Target, a DUF4352 domain-containing protein from Cyanobacteriota: MEVKVNELVYKILAADLEPLNPETQSLKLTIRCTNTNPRYDAVLAGSSLRLLIEDVPRAPTNNFYEVVSNQSALEGEFVFEVPTTVSTVVLQISDDTSEAIGQIPIQLSSANP

Starting nanobody (VHH), numbered sequentially along the chain: EVQLQASGGGLVQAGGSLRLSCAASGRTSSILLTAWFRQAPGKEREFVTAIIWINGKTSYTDSVKGRFTISRDNAKNTVYLEMNSLKPEDTAVYYCATLTFLRNGQLSDPDAYKYWGQGTQVTVSS

The two are predicted to dock like this:
């Protein structure tokens, strides 16, 4: 599951669910960001990620900010709170200097009451 | 509504050092990243370095790596650029700029930065 937004490629490597309480669960996404720009560094920032839950955008609950060197990749973890009743969500990725938006649908394969 | 004041420029001989400051005022709690750009006469404004305030991660353009160091003092809302081993090619007006929202994207694009300080002149003589 991957998408390219401008010169950054995003691939979901893992999606881990953990119960928080009967009504909510924690979704941890492990994402690899590859910077294909041959010259300039970029930022991978959690503040540009949203998880669409029934079309309502939700921000990550953790702070992740890293510099991705040109022609390099790194992995980050991004955590979201998701209702236990939801089986599908959409990761939305935006780029600060453009109107480009990438989306990756995610099936939540295990719900633990 | 962030205001930036760059200072510390001057005339220095090649091989010398200067320390620039970028002091922020206004809604400074919203600042997430500060960058330095420079503009030599007849050239476009170019990226020099940046620092992310929350974690201290930095980026440097190749021509200044090992010679320039960016740092921050969040208590003073100030970012510093320590420039060592200065060369005549470093002569430029230096500008600081900030972002109050980090999105994924390239650090080098000046259009991504909302707030800019006035420039401070750095002149390196041989």
């Amino acid at each position: 599951m991957e998408v390219k937004v401008n010169e950054l490629v995003y691939k979901i490597l893992a999606a881990d669910l953990e119960p928080l309480n009967p009504e909510t669960q924690s979704l941890k996404l492990t994402i690899r960001c590859t910077n294909t720009n041959p010259r300039y560094d970029a930022v991978l920032a959690g503040s540009s990620l949203r998880l669409l839950i029934e079309d309502v955008p939700r921000a990550p609950t953790n702070n992740f900010y890293e510099v991705v060197s040109n022609q390099s990749a790194l992995e980050g973890e991004f955590v979201f709170e998701v209702p236990t009743t939801v089986s599908t969500v959409v990761l939305q990725i935006s780029d600060d200097t453009s109107e480009a938006i990438g989306q990756i649908p995610i099936q939540l394969s295990s719900a633990n009451p | 509504e962030v205001q930036l004041q760059a200072s510390g420029g001057g005339l220095v001989q090649a091989g010398g050092s200067l320390r620039l400051s970028c002091a922020a005022s206004g809604r400074t709690s919203s600042i997430l990243l500060t960058a330095w750009f420079r503009q030599a006469p007849g050239k476009e404004r170019e990226f020099v370095t940046a620092i992310i305030w929350i974690n201290g991660k930095t980026s440097y353009t190749d021509s200044v790596k090992g010679r320039f160091t960016i740092s921050r003092d969040n208590a003073k809302n100030t970012v510093y650029l320590e420039m060592n081993s200065l060369k005549p090619e470093d002569t430029a007006v230096y500008y600081c700029a900030t972002l109050t929202f980090l999105r994924n994207g390239q650090l080098s694009d000046p259009d991504a930065y909302k707030y800019w300080g006035q420039g401070t002149q750095v002149t390196v003589s041989s």

All structures and outcomes described here are computed predictions, and none comes from an experiment.

## Candidate 1: Ser108→Thr

The CDR3 substitution Ser108→Thr is predicted to make the nanobody bind far more weakly than the starting design. Ser108 rests against target Tyr40, whereas the threonine variant cannot be placed reliably on the target. Threonine keeps the hydroxyl but adds a methyl branch, which suggests there is little room beside the ring. The starting sequence remains the working design.

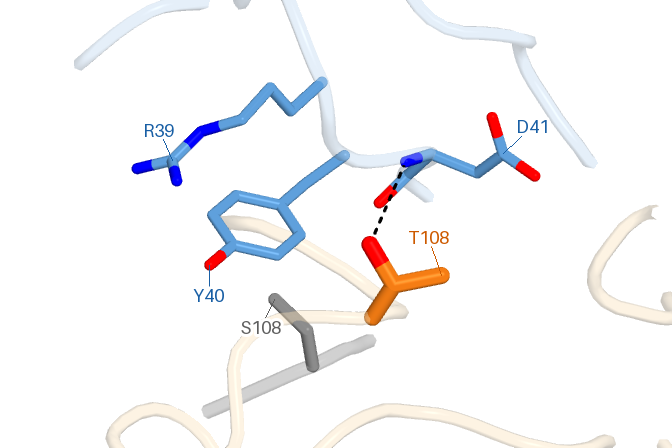
Ser108→Thr beside target Arg39, Tyr40 and Asp41, with the old side chain gray, the new one orange and target residues blue. Dashes in these pictures mark polar contacts in a single prediction; some don't hold up in repeat predictions, and the text doesn't count them.

## Candidate 2: Arg103→Gln + Leu107→Gly

For Arg103→Gln + Leu107→Gly in CDR3, the predicted effect is strongly negative, and neither is kept. Arg103 forms a salt bridge with target Asp96, while Leu107 covers target Val43 and shares a backbone hydrogen bond with target Asp41. The variant has no dependable binding mode. Lost charge, lost hydrophobic surface and a more flexible loop could each contribute.

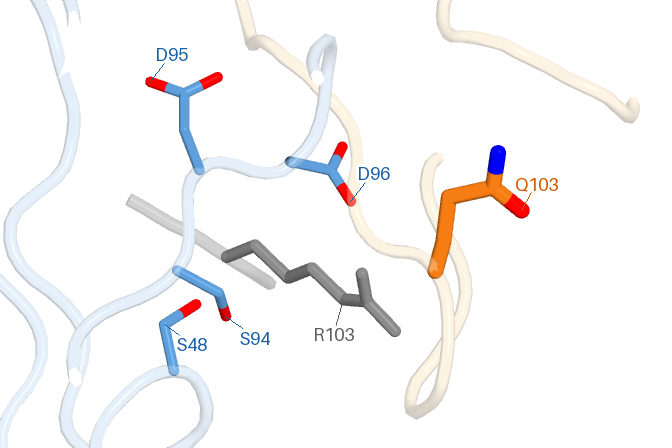
Arg103→Gln, overlaid on the working design's pose, near target Ser48, Ser94, Asp95 and Asp96.

## Candidate 3: Ser59→Thr + Phe101→Leu

Ser59→Thr + Phe101→Leu is predicted to destabilize the complex severely and is set aside. Ser59 in CDR2 hydrogen-bonds to target Asp41, and Phe101 in CDR3 lies against target Ser47. After the change, the nanobody's placement is uncertain. Branching may disturb the hydrogen bond, or leucine may replace the ring poorly, but the pair cannot distinguish these explanations.

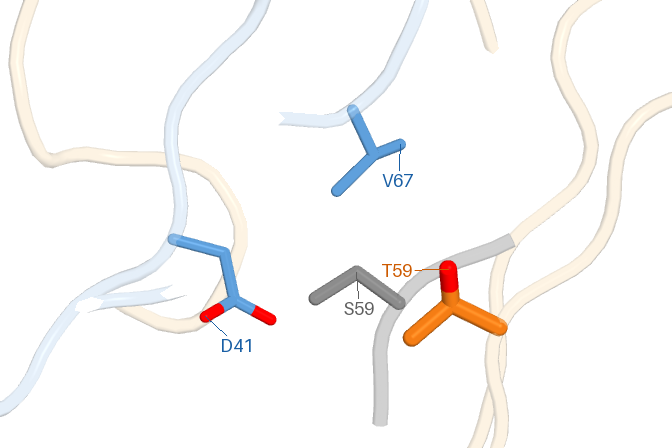
Ser59→Thr with target Asp41 and Val67.

## Candidate 4: Ser59→Leu

With Ser59→Leu alone, the nanobody is predicted to bind much worse, so serine stays. Leucine cannot reproduce the hydrogen bond to target Asp41, and no convincing complex emerges. A small hydroxyl probably suits this acidic neighbor better than a bulky hydrocarbon, which would shield the charge from water without offering it a partner.

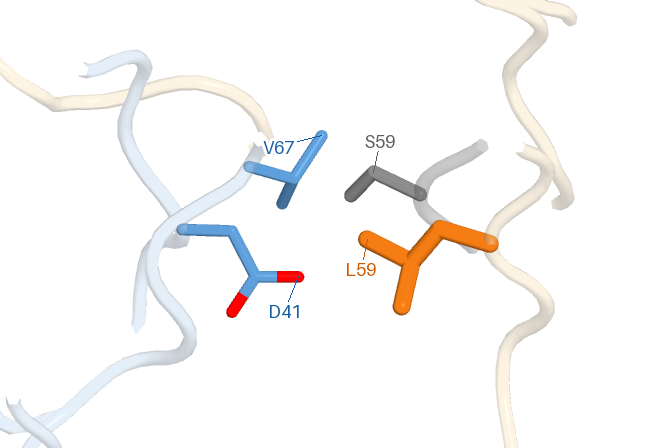
Ser59→Leu with target Asp41 and Val67.

## Candidate 5: Ile52→Ala + Gln106→Ile

Ile52→Ala + Gln106→Ile has a large negative predicted effect and is not carried forward. Ile52 in CDR2 contacts target Tyr65, and Gln106 in CDR3 contacts target Asn37. The variant's position is too uncertain to assign new contacts. Alanine may leave a gap by the tyrosine, or β-branched isoleucine may strain CDR3.

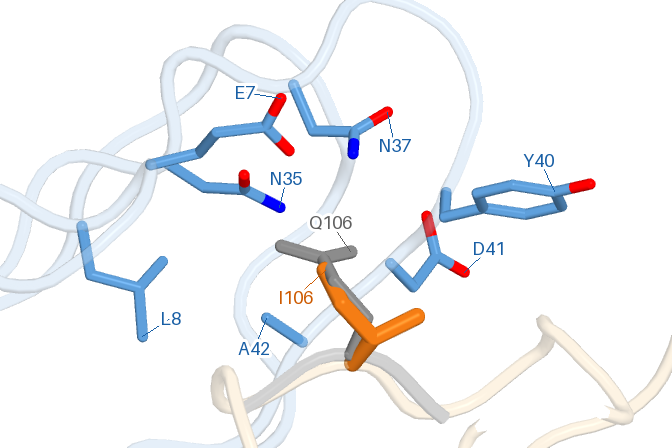
Gln106→Ile among target residues including Asn35, Asn37 and Tyr40.

## Candidate 6: Gln106→Leu + Asp109→Glu

The nanobody carrying Gln106→Leu + Asp109→Glu in CDR3 is predicted to bind more tightly and becomes the working design. Leu106 keeps glutamine's contact with target Asn37 and also reaches target Tyr40. Asp109 only grazes target Thr97, and Glu109 has no consistent partner here. Elsewhere, binder Lys57 loses its packing against target Glu66 but retains the salt bridge. Nonpolar contact between leucine and the tyrosine ring is a plausible source of the gain, although neither substitution can be credited alone.

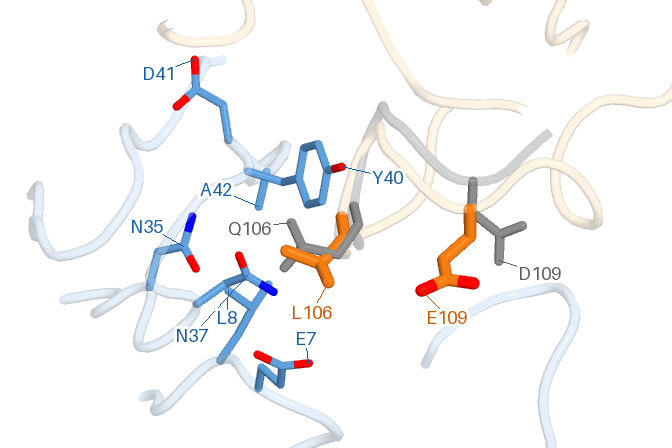
Gln106→Leu + Asp109→Glu with target residues including Asn37, Tyr40 and Asp41.

## Candidate 7: Lys57→Arg

Lys57→Arg in CDR2 leaves predicted binding essentially unchanged, and lysine is retained. Both side chains form a salt bridge with target Glu66, and arginine also lies closely against it. The added contact brings no evident benefit, suggesting that either positive side chain serves this glutamate.

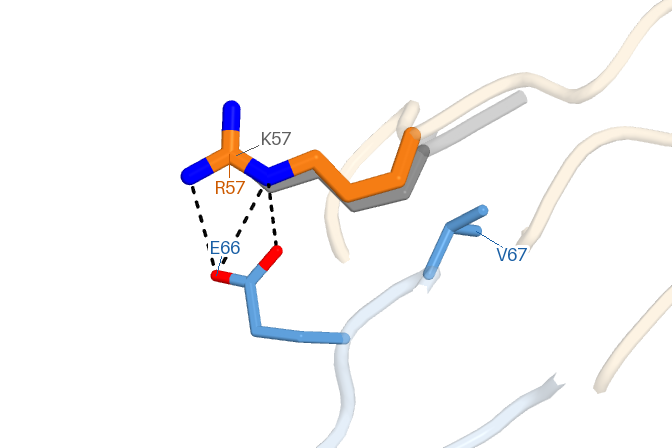
Lys57→Arg next to target Glu66 and Val67.

## Candidate 8: Asn55→Met + Asn104→Gln

Combining Asn55→Met + Asn104→Gln is predicted to destabilize the complex greatly, so the working design stands. Asn55 in CDR2 hydrogen-bonds to the backbone of target Tyr65. Asn104 in CDR3 bonds to the backbone of target Ala45 and, through its own backbone, to target Ser48. No trustworthy arrangement is found for the variant. Methionine lacks the amide and glutamine holds it farther out, so either could upset these geometrically demanding bonds.

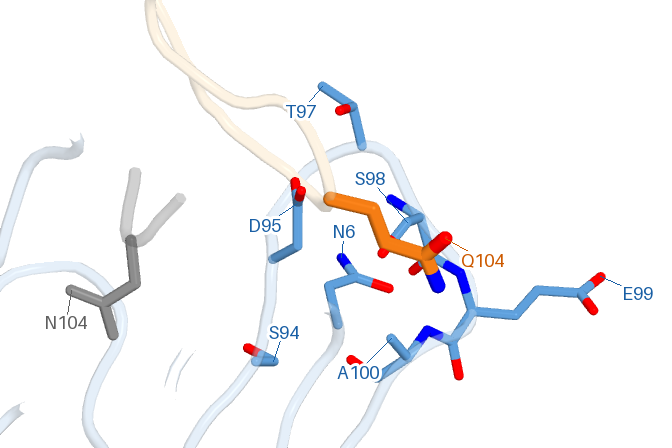
Asn104→Gln, superimposed on the working design's pose, with target residues including Ser94, Asp95 and Thr97.

## Candidate 9: Leu106→Ser

The predicted effect of Leu106→Ser is negative, and leucine is kept. Where leucine sits against target Asn37 and Tyr40, serine only brushes target Tyr40, Asp41, Ala42 and Asp96. Binder Lys57 and Phe101 regain close contact with target Glu66 and Ser47, respectively, without making up the difference. Serine is probably too small to cover this patch.

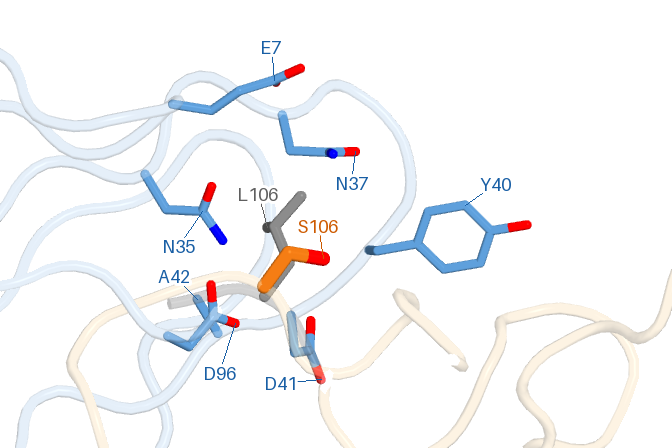
Leu106→Ser with target residues including Asn37, Tyr40, Asp41 and Asp96.

## Candidate 10: Leu33→Tyr + Ser59→Lys

With Leu33→Tyr + Ser59→Lys, the nanobody is predicted to bind far more weakly, and both are dropped. Leu33 in CDR1 lightly contacts target Val43, and Ser59 hydrogen-bonds to target Asp41. The variant cannot be positioned with confidence. Lysine complements the aspartate's charge but may be too long for the site, and tyrosine could add crowding of its own.

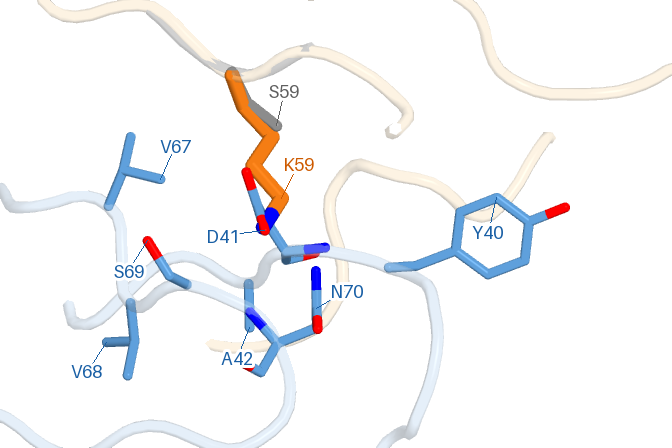
Ser59→Lys, overlaid on the working design's pose, near target residues including Asp41, Val67 and Asn70.

## Candidate 11: Ser108→Lys

Ser108→Lys has a strongly negative predicted effect and is discarded. Serine's contact with target Tyr40 gives way to an ill-defined complex. Although lysine can interact favorably with aromatic rings, this result and the threonine result both point to a position that needs a compact side chain.

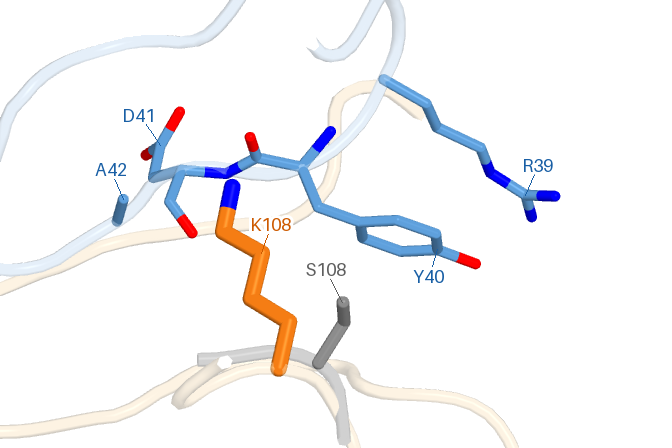
Ser108→Lys, placed on the working design's pose, beside target Arg39, Tyr40, Asp41 and Ala42.

## Candidate 12: Ile52→Thr + Leu107→Phe

The Ile52→Thr + Leu107→Phe variant is predicted to bind much worse and is not adopted. In the working design, Ile52 only skims target Tyr65 and Val67, while Leu107 fits along target Asp41, Ala42 and Val43 and makes a backbone hydrogen bond to that aspartate. The variant has no reliable placement. A rigid phenyl ring might push the paired backbones apart, though a cost from Thr52 is also possible.

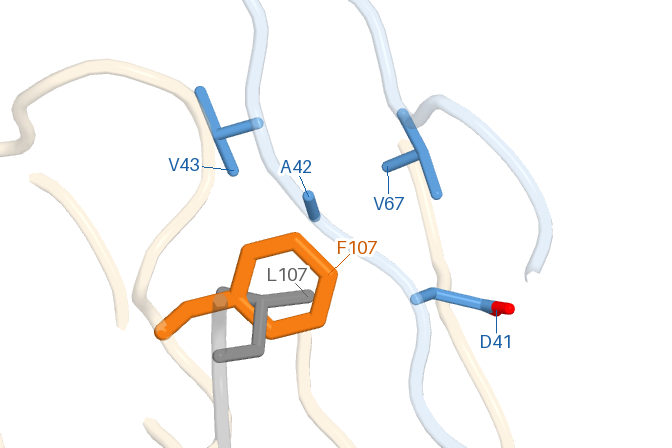
Leu107→Phe, superimposed on the working design's pose, with target Asp41, Ala42, Val43 and Val67.

## Candidate 13: Asn104→Phe

On its own, Asn104→Phe is predicted to destabilize the complex greatly, so asparagine stays. Phenylalanine settles against target Val43, but asparagine's hydrogen bonding to target Ala45 and Ser48 disappears, as does its packing against that serine. Hydrophobic contact appears to be a poor exchange for a short amide that can satisfy the target's backbone.

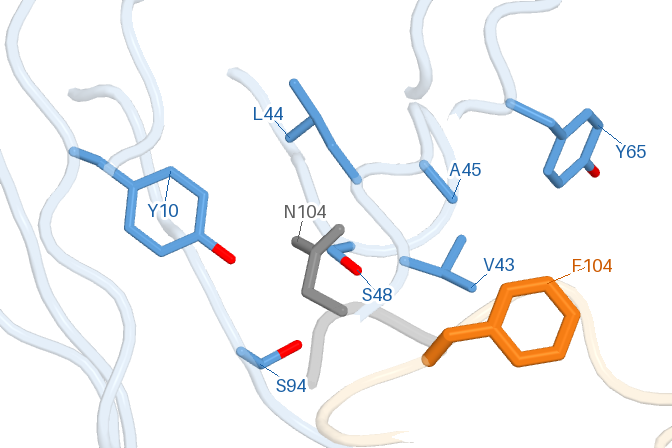
Asn104→Phe among target residues including Tyr10, Val43, Ala45 and Ser48.

## Candidate 14: Pro110→Leu

Pro110→Leu in CDR3 is predicted to stabilize the complex, and it joins Leu106 and Glu109 in the working design. Neither proline nor leucine makes a persistent contact with the target, so direct contacts do not explain the gain. Releasing proline's backbone constraint might let the preceding loop residues sit more comfortably, but this is conjecture.

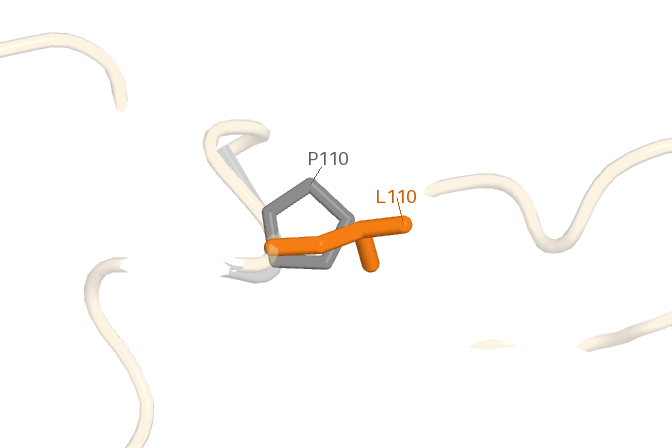
Pro110→Leu, with no target residue near enough to be drawn.

## Candidate 15: Asn104→Phe + Ser108→Leu

For Asn104→Phe + Ser108→Leu, the predicted effect is large and negative, leaving the working design unchanged. In that design, Asn104 hydrogen-bonds with target Tyr10, Ala45 and Ser48 and nestles among target Tyr10, Leu44 and Ser48, while Ser108 meets target Tyr40. The variant yields no credible complex. Given candidate 13, losing the asparagine could be sufficient, and the pair does not reveal leucine's share.

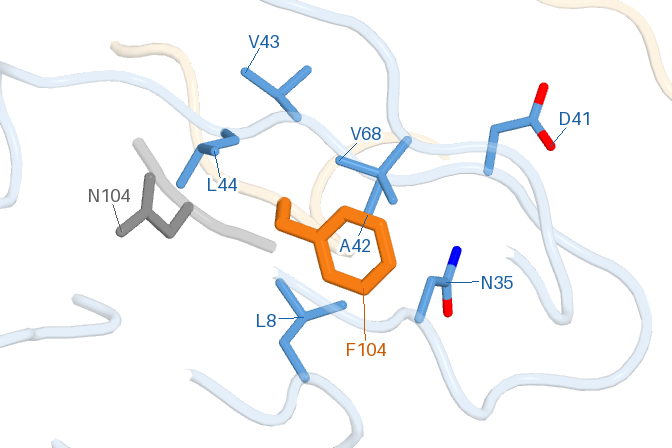
Asn104→Phe, overlaid on the working design's pose, near target residues including Ala42, Val43 and Leu44.

## Candidate 16: Ser108→Leu

With only Ser108→Leu, the nanobody is predicted to bind far more weakly, and serine is retained. Replacing the residue beside target Tyr40 leaves the binding mode unresolved even with binder Asn104 intact. Threonine, lysine and leucine differ in chemistry but are all larger than serine, making limited space the simplest inference.

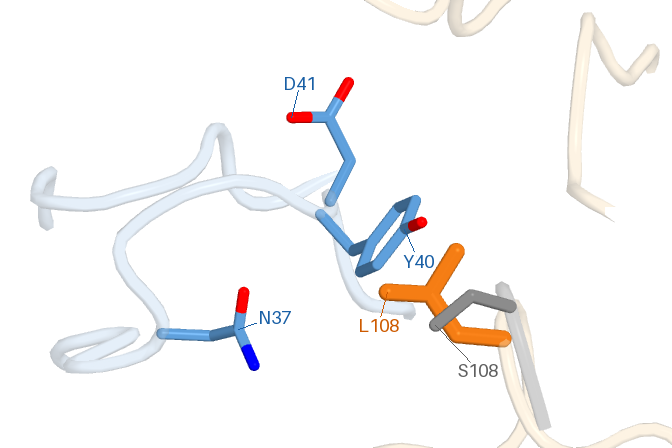
Ser108→Leu, placed on the working design's pose, with target Asn37, Tyr40 and Asp41.

## Candidate 17: Ile52→Asn

Ile52→Asn is predicted to destabilize the complex severely and is not kept. Isoleucine has only a marginal contact with target Val67, whereas asparagine lies against target Tyr65. However, binder Asn55 loses its hydrogen bond to that tyrosine's backbone, and binder Leu107 loses its packing with target Asp41 and Ala42. Isoleucine's hydrophobic bulk may therefore help position nearby parts of CDR2 and CDR3.

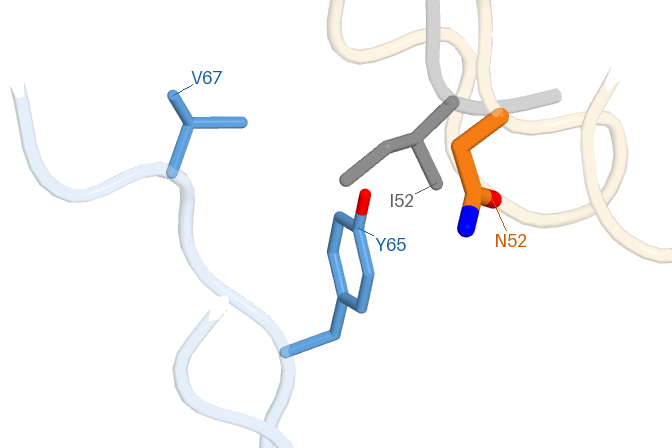
Ile52→Asn beside target Tyr65 and Val67.

## Candidate 18: Ile54→Thr + Leu102→Phe

The predicted effect of Ile54→Thr + Leu102→Phe is roughly neutral, so the working design is retained. In CDR2, Thr54 gives up isoleucine's contact with target Tyr65. In CDR3, Phe102 keeps leucine's contact with that ring and spreads over target Ala45 and Ser47, but lacks its backbone hydrogen bond to the serine. Elsewhere, binder Leu32 and Ile52 gain packing against target Tyr65, and Ile52 against target Glu66, while binder Asn104 loses its backbone bond to target Ser48. The gains and losses appear to cancel.

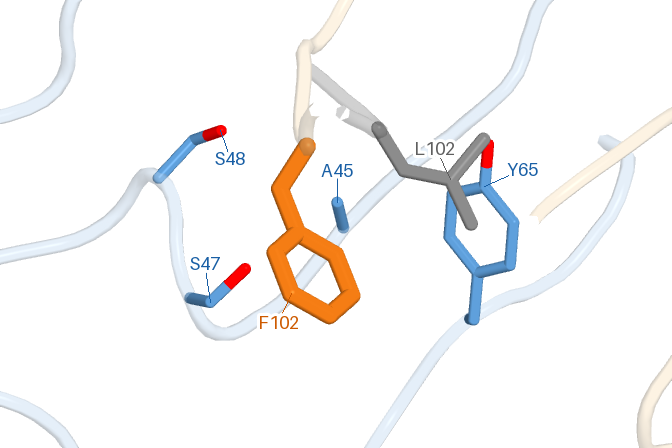
Leu102→Phe with target Ala45, Ser47, Ser48 and Tyr65.

## Candidate 19: Asn104→Tyr

The Asn104→Tyr variant is predicted to bind far worse and is set aside. Asparagine's network with target Tyr10, Leu44, Ala45 and Ser48 gives way to a complex that cannot be modelled reliably. Tyrosine can form hydrogen bonds, but its ring is probably too large, and its hydroxyl too distant, to stand in for the amide.

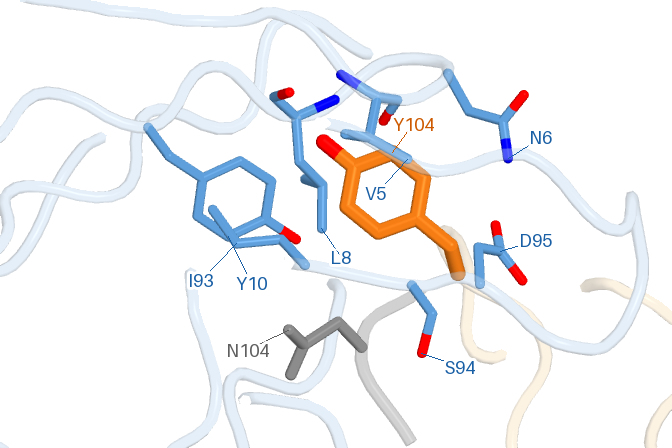
Asn104→Tyr, superimposed on the working design's pose, near target residues including Leu8, Tyr10 and Ser94.

## The resulting design

The best design overall is candidate 14: EVQLQASGGGLVQAGGSLRLSCAASGRTSSILLTAWFRQAPGKEREFVTAIIWINGKTSYTDSVKGRFTISRDNAKNTVYLEMNSLKPEDTAVYYCATLTFLRNGLLSELDAYKYWGQGTQVTVSS

It carries Gln106→Leu + Asp109→Glu + Pro110→Leu and is predicted to bind far better than the starting nanobody, with moderate confidence in the modelled interface.

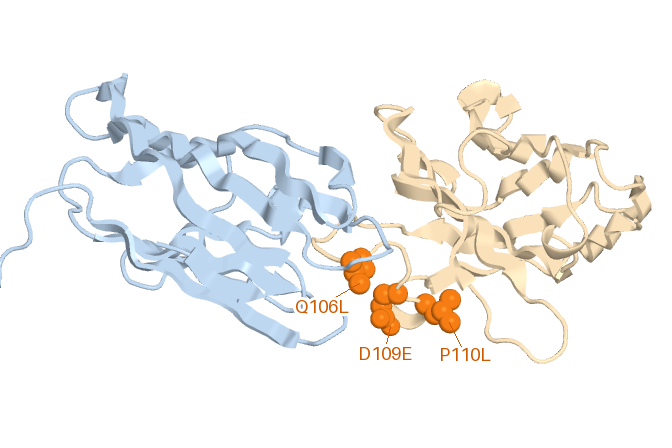
The whole final complex, with the target pale blue, the nanobody pale orange and the side chains that differ from the start as orange spheres.

## What the predictions favor

The predictions favor a CDR3 that runs along target residues 40–48, with binder Gly105 and Leu107 pairing backbone to backbone with target Val43 and Asp41. Binder position 104 is best served by asparagine, whose short amide reaches target Tyr10 and the Ala45 backbone. Leucine suits position 106, beside target Asn37, better than serine does, whereas position 108, against target Tyr40, favors the small serine. Binder Glu109 contacts target Thr97 in the final model, and leucine is preferred to proline at 110 despite having no steady contact.

In CDR2, the favored pattern is a small hydroxyl at 59 for target Asp41, lysine or arginine at 57 for target Glu66, and hydrophobic isoleucine at 52, probably as structural support. Binder Ile54 and Leu102 lie against target Tyr65, and binder Asn55 bonds to its backbone. The first two tolerate joint replacement by threonine and phenylalanine. From the framework, Glu46 forms a salt bridge with target Arg39 and Phe47 meets target Tyr40, though neither is varied here.

The predictions argue most clearly against aromatic residues at binder position 104, larger side chains at 108, leucine at 59 and asparagine at 52. Substitutions at 33, 55, 101, 103 and 107 fare badly but appear only in pairs, so keeping those residues is prudent even though their individual importance is unresolved.